# Design review: a nanobody against a PqqD family protein

The target was a PqqD family protein from Microbacterium esteraromaticum.

Target sequence: MSDTLHPHPLCGVFDDGAELYVARLPDGPILALDEVSALIWRSAAYGSRADVVARVVEATGEAPEAVRPYIDAFLDDLVSRGLLVVTPGV

Starting nanobody, numbered sequentially along the chain: QVQLQESGGGLVQPGGSLRLSCAASGLILSLAVIGWFRQAPGKEREFVAMISWLSGRTDYADSVKGRFTISRDNGKNTVYLQMDSLKPEDTAVYYCAARNGLSFSSNSEEDYSSWGQGTQVTVSS

The predicted pose of the binder on its target:
């Protein structure tokens, strides 16, 4: 199985219906996610990077190889900020 | 290379209307947020409006809500700013800008990486 992603246990999430807000608690900044970045966040909840790419491709109609580098960069940023955690696959 | 080109600026009387256009190339538009900013003489450049290309979701500065409408034409890779009920205070150079929609949401100009050259809008009697 591939590596999977999930929210960090200390990540706070608030959805006001228009935007999704995330923060690494207790002191991390509150960061807003809009349509595409919010889709990525929701698709990364207990899914692989491939699952995230597939969801973005479905939503945008873009070719997977065109969007994958941008998706990987954003996922890496979320992990580096302590908002997402990677669980190694078996 | 991302390129943004504005057009449609000009001189208009108070209460009049103009439509600005921003032609975009060199980016994956379905992943982009396109915004309009303006800079009046002697002032800081300020956010006017934005549109998320994928969903068409929009946001506006309070000073233009109800008067300005941002829209997109997917077939032409073009964003429009319809400006109605123009006031002398709307006089400025208007800039089209783009940011990566695969990032955190922001109306700050520092998060927009690509910029057009600007188009002058003058509202005067």
């Amino acid at each position: 199985m591939s590596d999977t992603l999930h929210p960090h246990p200390l990540c706070g999430v608030f959805d006001d219906g228009a935007e999704l807000y995330v923060a690494r608690l207790p002191d991390g900044p509150i960061l807003a996610l809009d349509e595409v970045s919010a889709l990525i966040w929701r698709s990364a909840a207990y899914g692989s990077r491939a699952d995230v790419v597939a969801r973005v491709v479905e939503a945008t109609g873009e070719a997977p190889e065109a969007v994958r580098p941008y998706i990987d960069a954003f996922l890496d940023d979320l992990v580096s900020r302590g908002l997402l955690v990677v669980t190694p696959g078996v | 290379q991302v390129q943004l080109q504005e057009s449609g600026g000009g001189l208009v009387q108070p209460g009049g209307s103009l439509r600005l256009s921003c032609a975009a190339s060199g980016l994956i538009l379905s992943l982009a947020v396109i915004g309009w900013f303006r800079q009046a003489p002697g002032k800081e450049r300020e956010f006017v409006a934005m549109i998320s290309w994928l969903s068409g979701r929009t946001d506006y500065a309070d000073s233009v809500k109800g008067r300005f409408t941002i829209s997109r034409d997917n077939g032409k890779n073009t964003v429009y700013l319809q400006m109605d009920s123009l006031k002398p205070e709307d006089t400025a150079v208007y800039y089209c800008a783009a940011r990566n929609g695969l990032s955190f949401s922001s109306n700050s100009e520092e998060d927009y990486s690509s910029w057009g050259q600007g188009t002058q809008v003058t509202v005067s009697s």

All structures and effects on binding were computed predictions, not measurements.

## 1. Ser55→Thr

Binder Ser55, in CDR2, rested against target Glu35. The prediction for Ser55→Thr was essentially unaltered binding, so the starting design stayed. Threonine kept that contact, suggesting that its extra methyl added little, while binder Leu31 lost touch with target Tyr70.

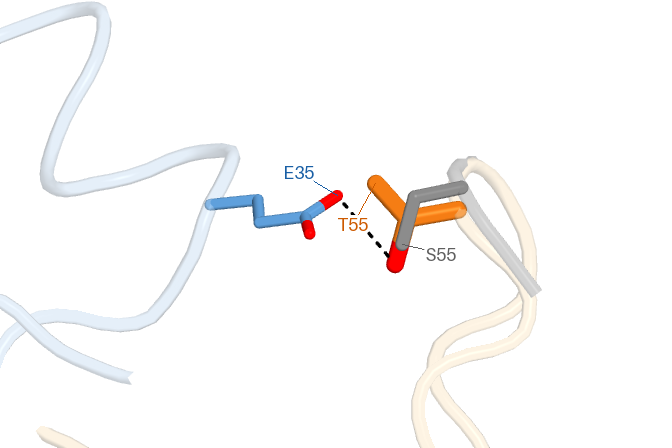
Ser55→Thr beside target Glu35, with the old side chain gray, the new one orange and target residues blue. Dashes in these pictures mark polar contacts in a single prediction; the text counts only contacts that most of the models share.

## 2. Ser30→Phe

Binder Ser30, in CDR1, touched target Thr60 and hydrogen-bonded to Glu62. The computed verdict on Ser30→Phe was greatly reduced binding, and it was dropped. The variant could not be placed reliably on the target. Phenylalanine cannot make that hydrogen bond and may have been too bulky.

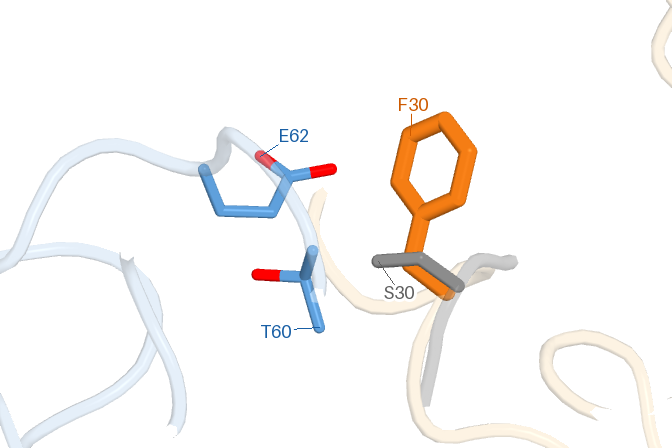
Ser30→Phe with target Thr60 and Glu62.

## 3. Leu31→Pro and Phe104→Leu

Binder Leu31, in CDR1, lay against target Val67 and Tyr70. Binder Phe104, in CDR3, sat among target Leu31, Leu33, Phe74, Leu78 and Arg81. The pair was predicted to weaken the interaction greatly and was discarded. No dependable pose emerged. Proline may have distorted CDR1 while leucine underfilled a hydrophobic patch.

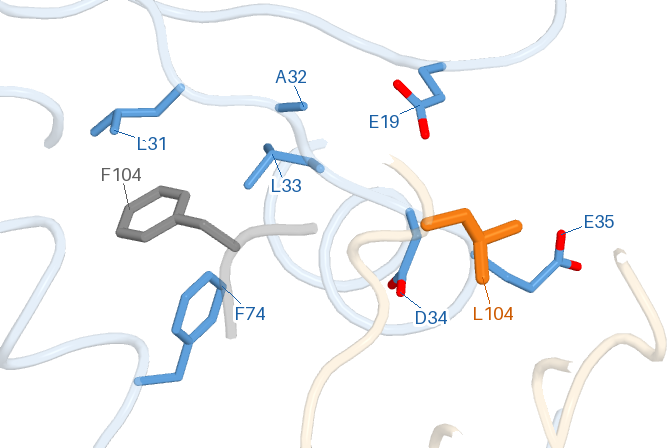
Phe104→Leu laid onto the earlier design's pose, near target Leu31, Leu33 and Phe74.

## 4. Ser55→Asn and Arg99→Gln

Binder Ser55 touched target Glu35, and Arg99 in CDR3 formed a salt bridge with target Asp34. Modelling returned impaired binding, and neither replacement was kept. Asn55 added a hydrogen bond to Glu35, but Gln99 found no lasting partner. Losing the charge pair probably outweighed the new bond, though neither replacement was tested alone.

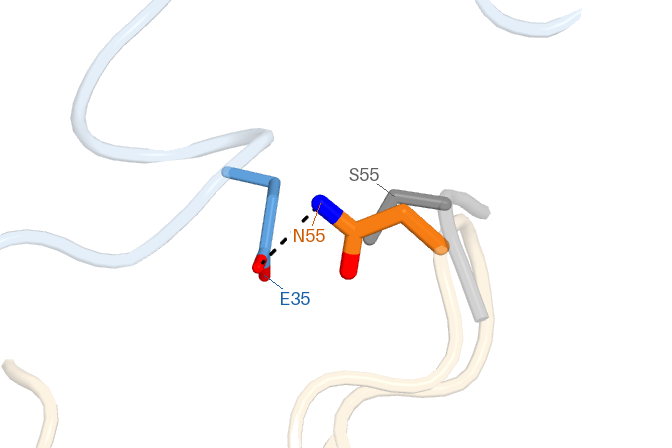
Ser55→Asn with target Glu35.

## 5. Leu54→Asn and Phe104→Glu

Binder Leu54, in CDR2, leaned on target Val36 and Thr60, while binder Phe104 covered the hydrophobic patch. The predicted verdict was reduced binding, and the pair was dropped. The pose shifted, and Asn54 only grazed the target. Glu104 formed a salt bridge with target Arg81 but missed Leu33, Phe74 and Leu78. That bridge apparently could not repay the packing lost at both positions.

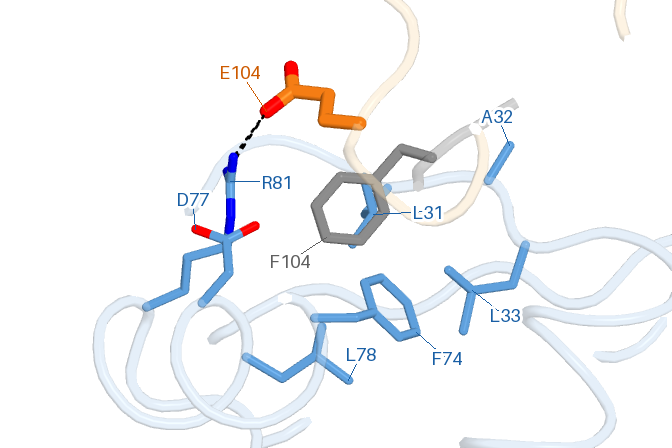
Phe104→Glu with target Leu31, Phe74 and Arg81.

## 6. Ser52→Asn and Gly101→Thr

Binder Ser52, in CDR2, scarcely reached target Glu35, and Gly101 in CDR3 skimmed target Asp34, Val36 and Ser37. The pair left the modelled interaction about the same and was not adopted. Asn52 hydrogen-bonded to Glu35, while Thr101 remained peripheral. Binder Arg57 traded its salt bridge with target Glu19 for one with Glu35, so gains and losses may have cancelled.

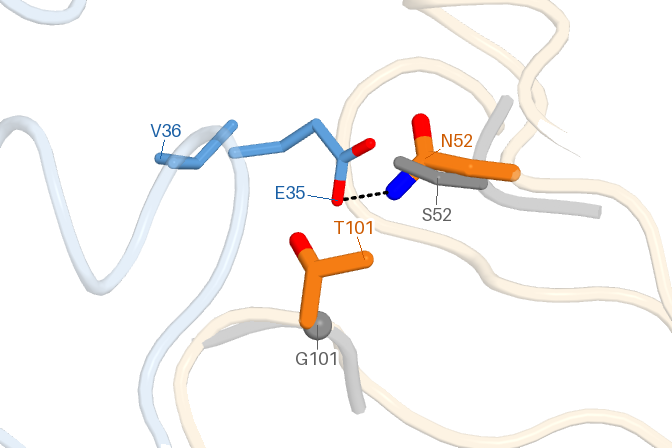
Ser52→Asn and Gly101→Thr with target Glu35 and Val36.

## 7. Phe104→Leu

This round changed only binder Phe104, whose ring spanned target strand residues Leu31 and Leu33 and helix residues Phe74, Leu78 and Arg81. The prediction was impaired binding, so phenylalanine stayed. Leucine reached only Phe74 and Arg81. Backbone hydrogen bonds from binder Ser103 to target Ser37 and from binder Ser105 to target Ala32 also vanished, suggesting that the ring helped seat the surrounding loop.

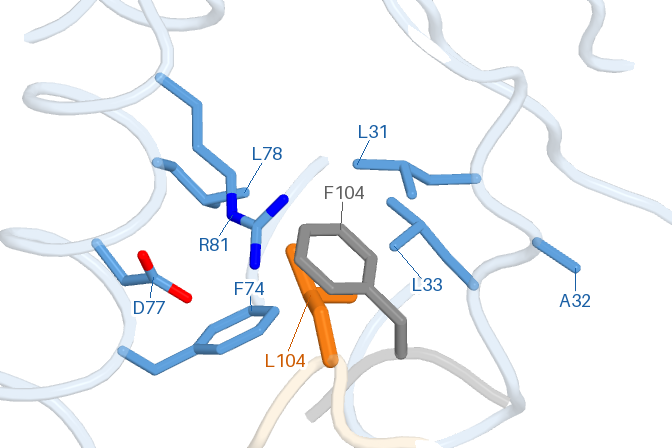
Phe104→Leu with target Leu31, Leu33, Phe74 and Arg81.

## 8. Leu31→Gly and Ser105→Leu

Binder Leu31 touched target Val67 and Tyr70. Binder Ser105 hydrogen-bonded to target Glu19 and paired backbones with Ala32. The computed verdict was reduced binding, and both replacements were dropped. The pose was too uncertain for contacts to explain this, although glycine removed a hydrophobic side chain and leucine replaced a bonding hydroxyl.

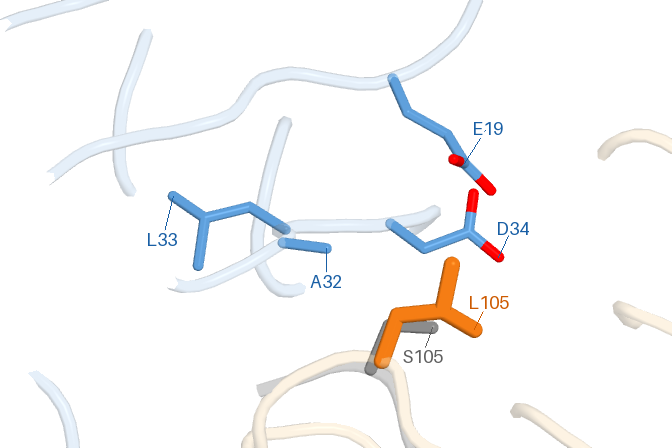
Ser105→Leu with target Glu19, Ala32 and Asp34.

## 9. Ser52→Arg

Binder Ser52 made only glancing contact with target Glu35. The thing to know about Ser52→Arg was that it strengthened the predicted interaction, giving a new best design so far. Arg52 formed salt bridges with target Glu19 and Asp34 and lay along Glu35. Binder Arg57 left Glu19 for the backbone of target Ala18, and binder Gly101 gained a backbone hydrogen bond to target Ser37. A long, positive side chain probably suited this acidic cluster, which serine could hardly reach.

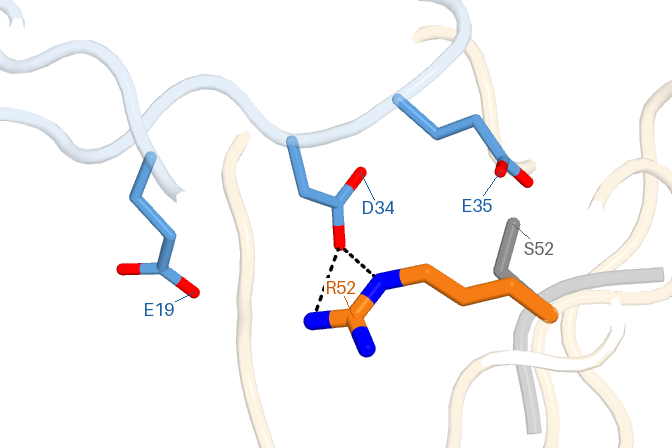
Ser52→Arg with target Glu19, Asp34 and Glu35.

## 10. Gly101→Phe and Phe104→Arg

In the Arg52 design, the backbone of binder Gly101 bonded to target Ser37, and binder Phe104 occupied its usual patch. Modelling indicated impaired binding, and the pair was discarded. Phe101 took over target Val36, Ile40 and Tyr70 from binder Leu102, largely exchanging one set of contacts for another. Arg104 kept only target Leu31 and sat near target Arg81, which probably repelled it.

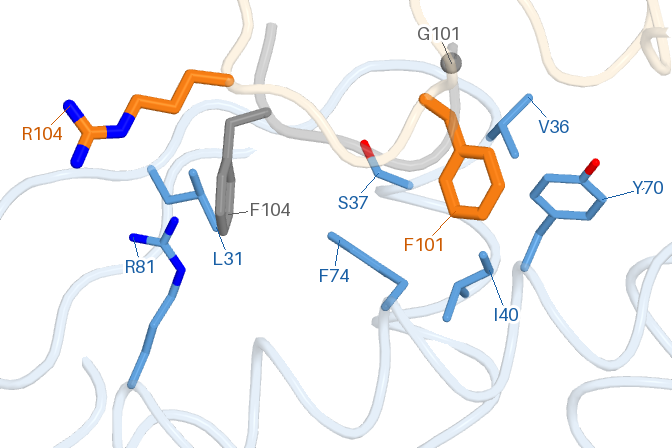
Gly101→Phe and Phe104→Arg with target Leu31, Val36, Ile40, Tyr70 and Arg81.

## 11. Leu54→Ile and Gly101→Lys

Binder Leu54 now touched target Glu35 and Thr60, while binder Gly101 bonded to target Ser37. The modelled verdict was reduced binding, and neither replacement went forward. Ile54 retained only Thr60, Lys101 held no stable contact, and binder Arg52 lost its bridge to target Glu19. Added positive charge seemed unhelpful without a partner, though either replacement could have been responsible.

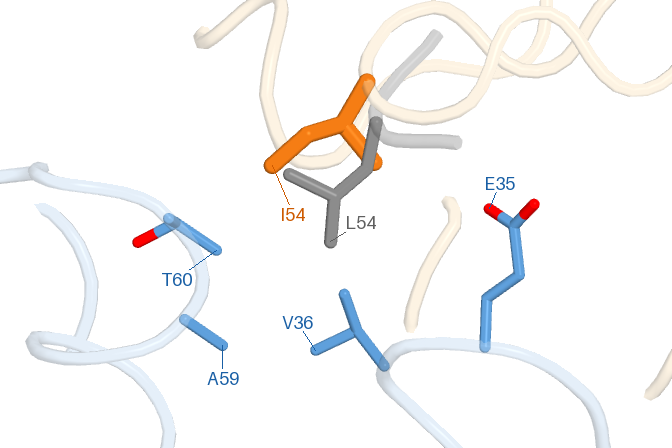
Leu54→Ile with target Glu35, Val36 and Thr60.

## 12. Phe104→Val

Binder Phe104 linked the target's strand and helix across the hydrophobic patch. Phe104→Val was predicted to weaken the interaction and was dropped. Valine touched only target Leu31, and binder Arg52 again lost target Glu19. Hydrophobicity without enough reach appeared insufficient here.

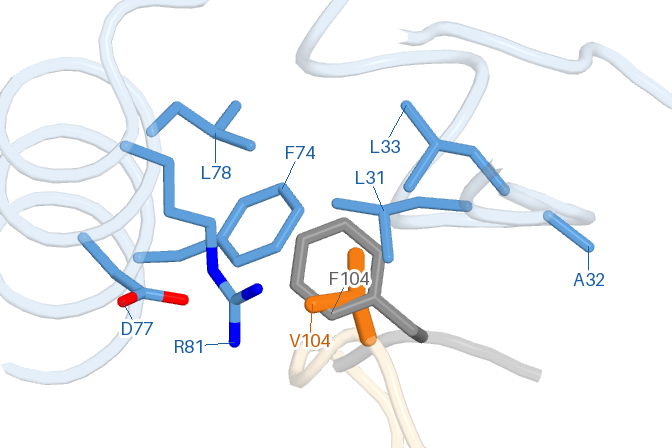
Phe104→Val with target Leu31, Leu33, Phe74 and Leu78.

## 13. Leu102→Ile and Glu109→Pro

In CDR3, binder Leu102 nestled against target Val36, Ile40, Tyr70 and Ile71, whereas binder Glu109 had no persistent target contact. The prediction was improved binding, and this became the best design so far. Ile102 exchanged target Ile71 for Phe74, Pro109 stayed off the interface, and binder Arg57 gained a salt bridge with target Glu35, while a few CDR1 and CDR2 contacts lapsed. Isoleucine may have fitted better between the helices, or proline may have stiffened the loop. Their contributions were not separated.

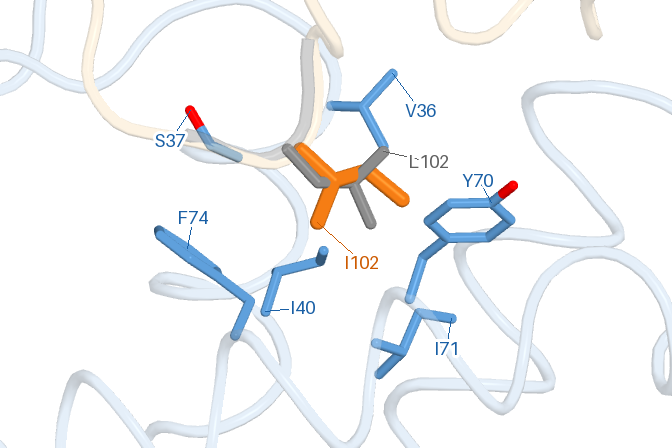
Leu102→Ile with target Val36, Ile40, Tyr70, Ile71 and Phe74.

## 14. Ser103→Gly

Binder Ser103 hydrogen-bonded through its backbone to target Ser37. The computed verdict on Ser103→Gly was roughly unchanged binding, so serine stayed. Glycine made the same bond, suggesting that the side chain mattered little.

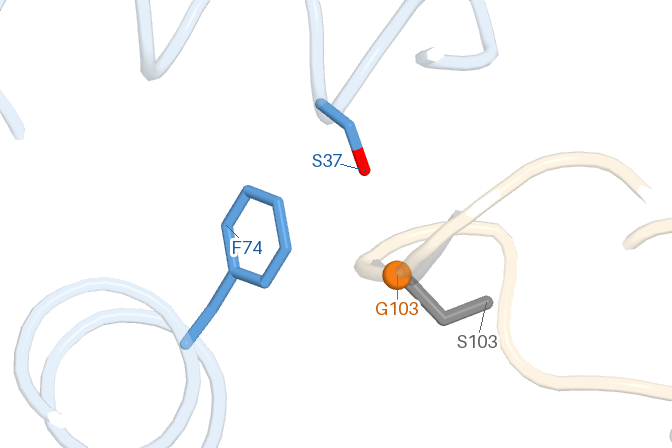
Ser103→Gly with target Ser37 and Phe74.

## 15. Gly101→Pro and Ser103→Gly

Binder Gly101 now only brushed target Asp34, Val36 and Ser37, while binder Ser103 bonded to Ser37. The pair greatly weakened the predicted interaction and was discarded. Gly103 kept its bond and Pro101 remained marginal, so the contacts did not explain the drop. Because Ser103→Gly alone had been neutral, proline was the likely cause, perhaps by restricting the CDR3 backbone.

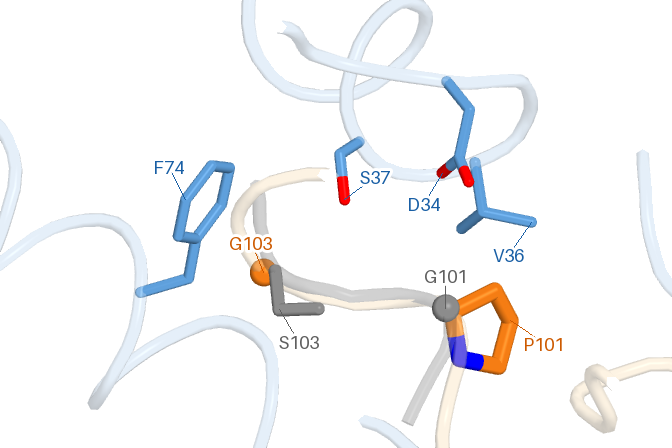
Gly101→Pro and Ser103→Gly with target Asp34, Val36 and Ser37.

## 16. Leu54→Tyr and Ser103→Gly

Binder Leu54 rested on target Thr60, and binder Ser103 bonded to target Ser37. Modelling gave impaired binding, and the pair was dropped. Gly103 preserved the bond. Tyr54 additionally reached target Val36 and Ala59, but binder Arg52 stopped packing against target Glu35. Given round 14, tyrosine was probably responsible, its bulk perhaps unsettling CDR2 despite the added contacts.

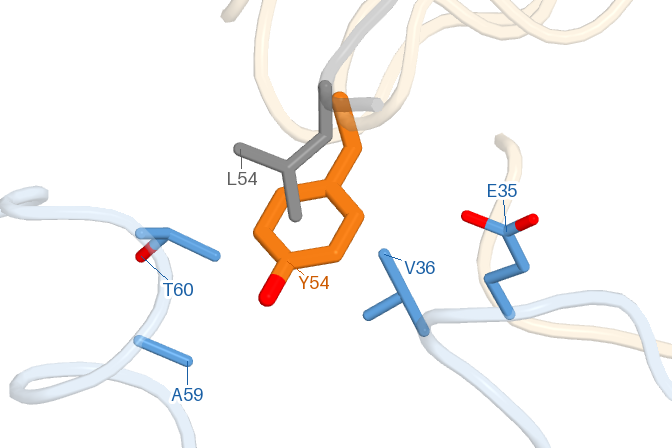
Leu54→Tyr with target Glu35, Val36, Ala59 and Thr60.

## 17. Ile102→Tyr and Phe104→Trp

Binder Ile102 contacted target Val36, Ile40, Tyr70 and Phe74, next to the patch under binder Phe104. The predicted verdict was sharply reduced binding, and neither replacement was kept. Tyr102 retained only target Phe74, and Trp104 only target Leu31 and Arg81. The larger rings apparently could not settle in together, although neither was tried alone.

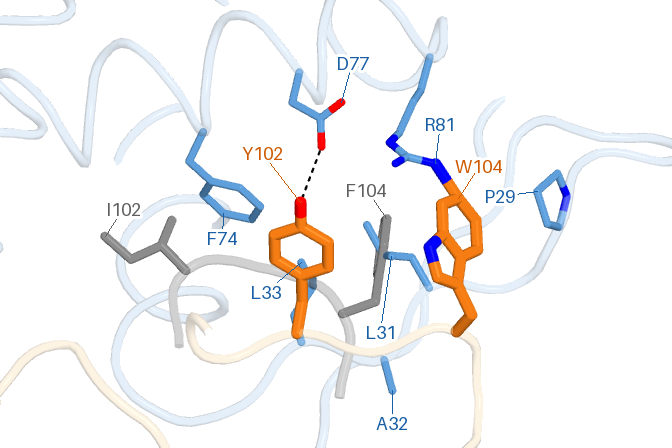
Ile102→Tyr and Phe104→Trp near target Leu31, Phe74 and Arg81, with the old binder laid onto the new pose.

## 18. Phe104→Gln

Binder Phe104 still touched target Leu31, Leu33, Phe74, Leu78 and Arg81. Phe104→Gln was predicted to weaken the interaction severely and was discarded. Glutamine held only target Leu31. A flexible, polar amide was probably a poor match for this largely nonpolar surface.

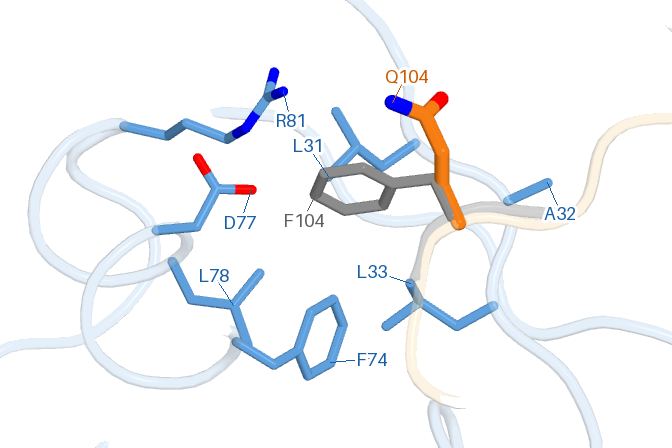
Phe104→Gln with target Leu31, Leu33, Phe74, Leu78 and Arg81.

## The final design and what the target favored

The best design overall carried Ser52→Arg, Leu102→Ile and Glu109→Pro. Its predicted binding was far better than the starting nanobody's, with moderate confidence in the modelled interface.

Final sequence: QVQLQESGGGLVQPGGSLRLSCAASGLILSLAVIGWFRQAPGKEREFVAMIRWLSGRTDYADSVKGRFTISRDNGKNTVYLQMDSLKPEDTAVYYCAARNGISFSSNSPEDYSSWGQGTQVTVSS

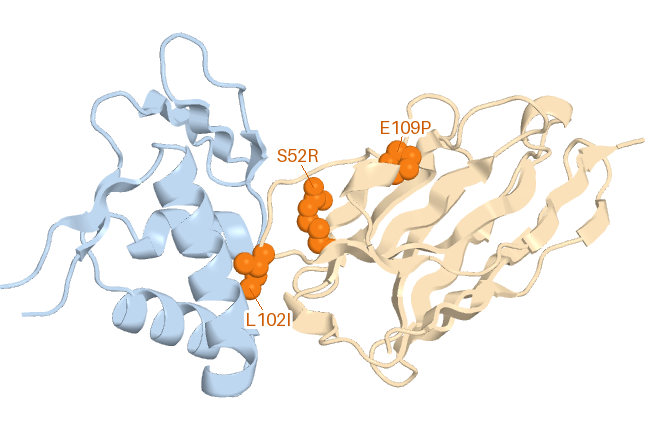
The final complex, with the target pale blue, the binder pale orange and side chains that differ from the start as orange spheres.

The predictions favored a closely fitted hydrophobic anchor in CDR3. Binder position 104 did best as phenylalanine, spanning target Leu31, Leu33, Phe74, Leu78 and Arg81. Leucine, valine and glutamine each did worse alone, and glutamate, arginine and tryptophan did worse within pairs. Binder position 102 suited a branched aliphatic side chain against target Val36, Ile40 and Tyr70, with isoleucine preferred when accompanied by Pro109. Binder residues 103 and 105 flanked the ring with backbone hydrogen bonds.

The predictions also favored positive charge within reach of target Glu19, Asp34 and Glu35. Binder Arg52 was the only isolated gain, Arg57 supplied further salt bridges, and Arg99 appeared worth keeping. Elsewhere on the binder, the best design retained a small hydrogen-bonding serine at 30 and leucines at 31 and 54, while Thr55 and Gly103 were tolerated. The modelling argued against bulky rings at 30 or 54, proline at 101, and enlarging 102 and 104 together.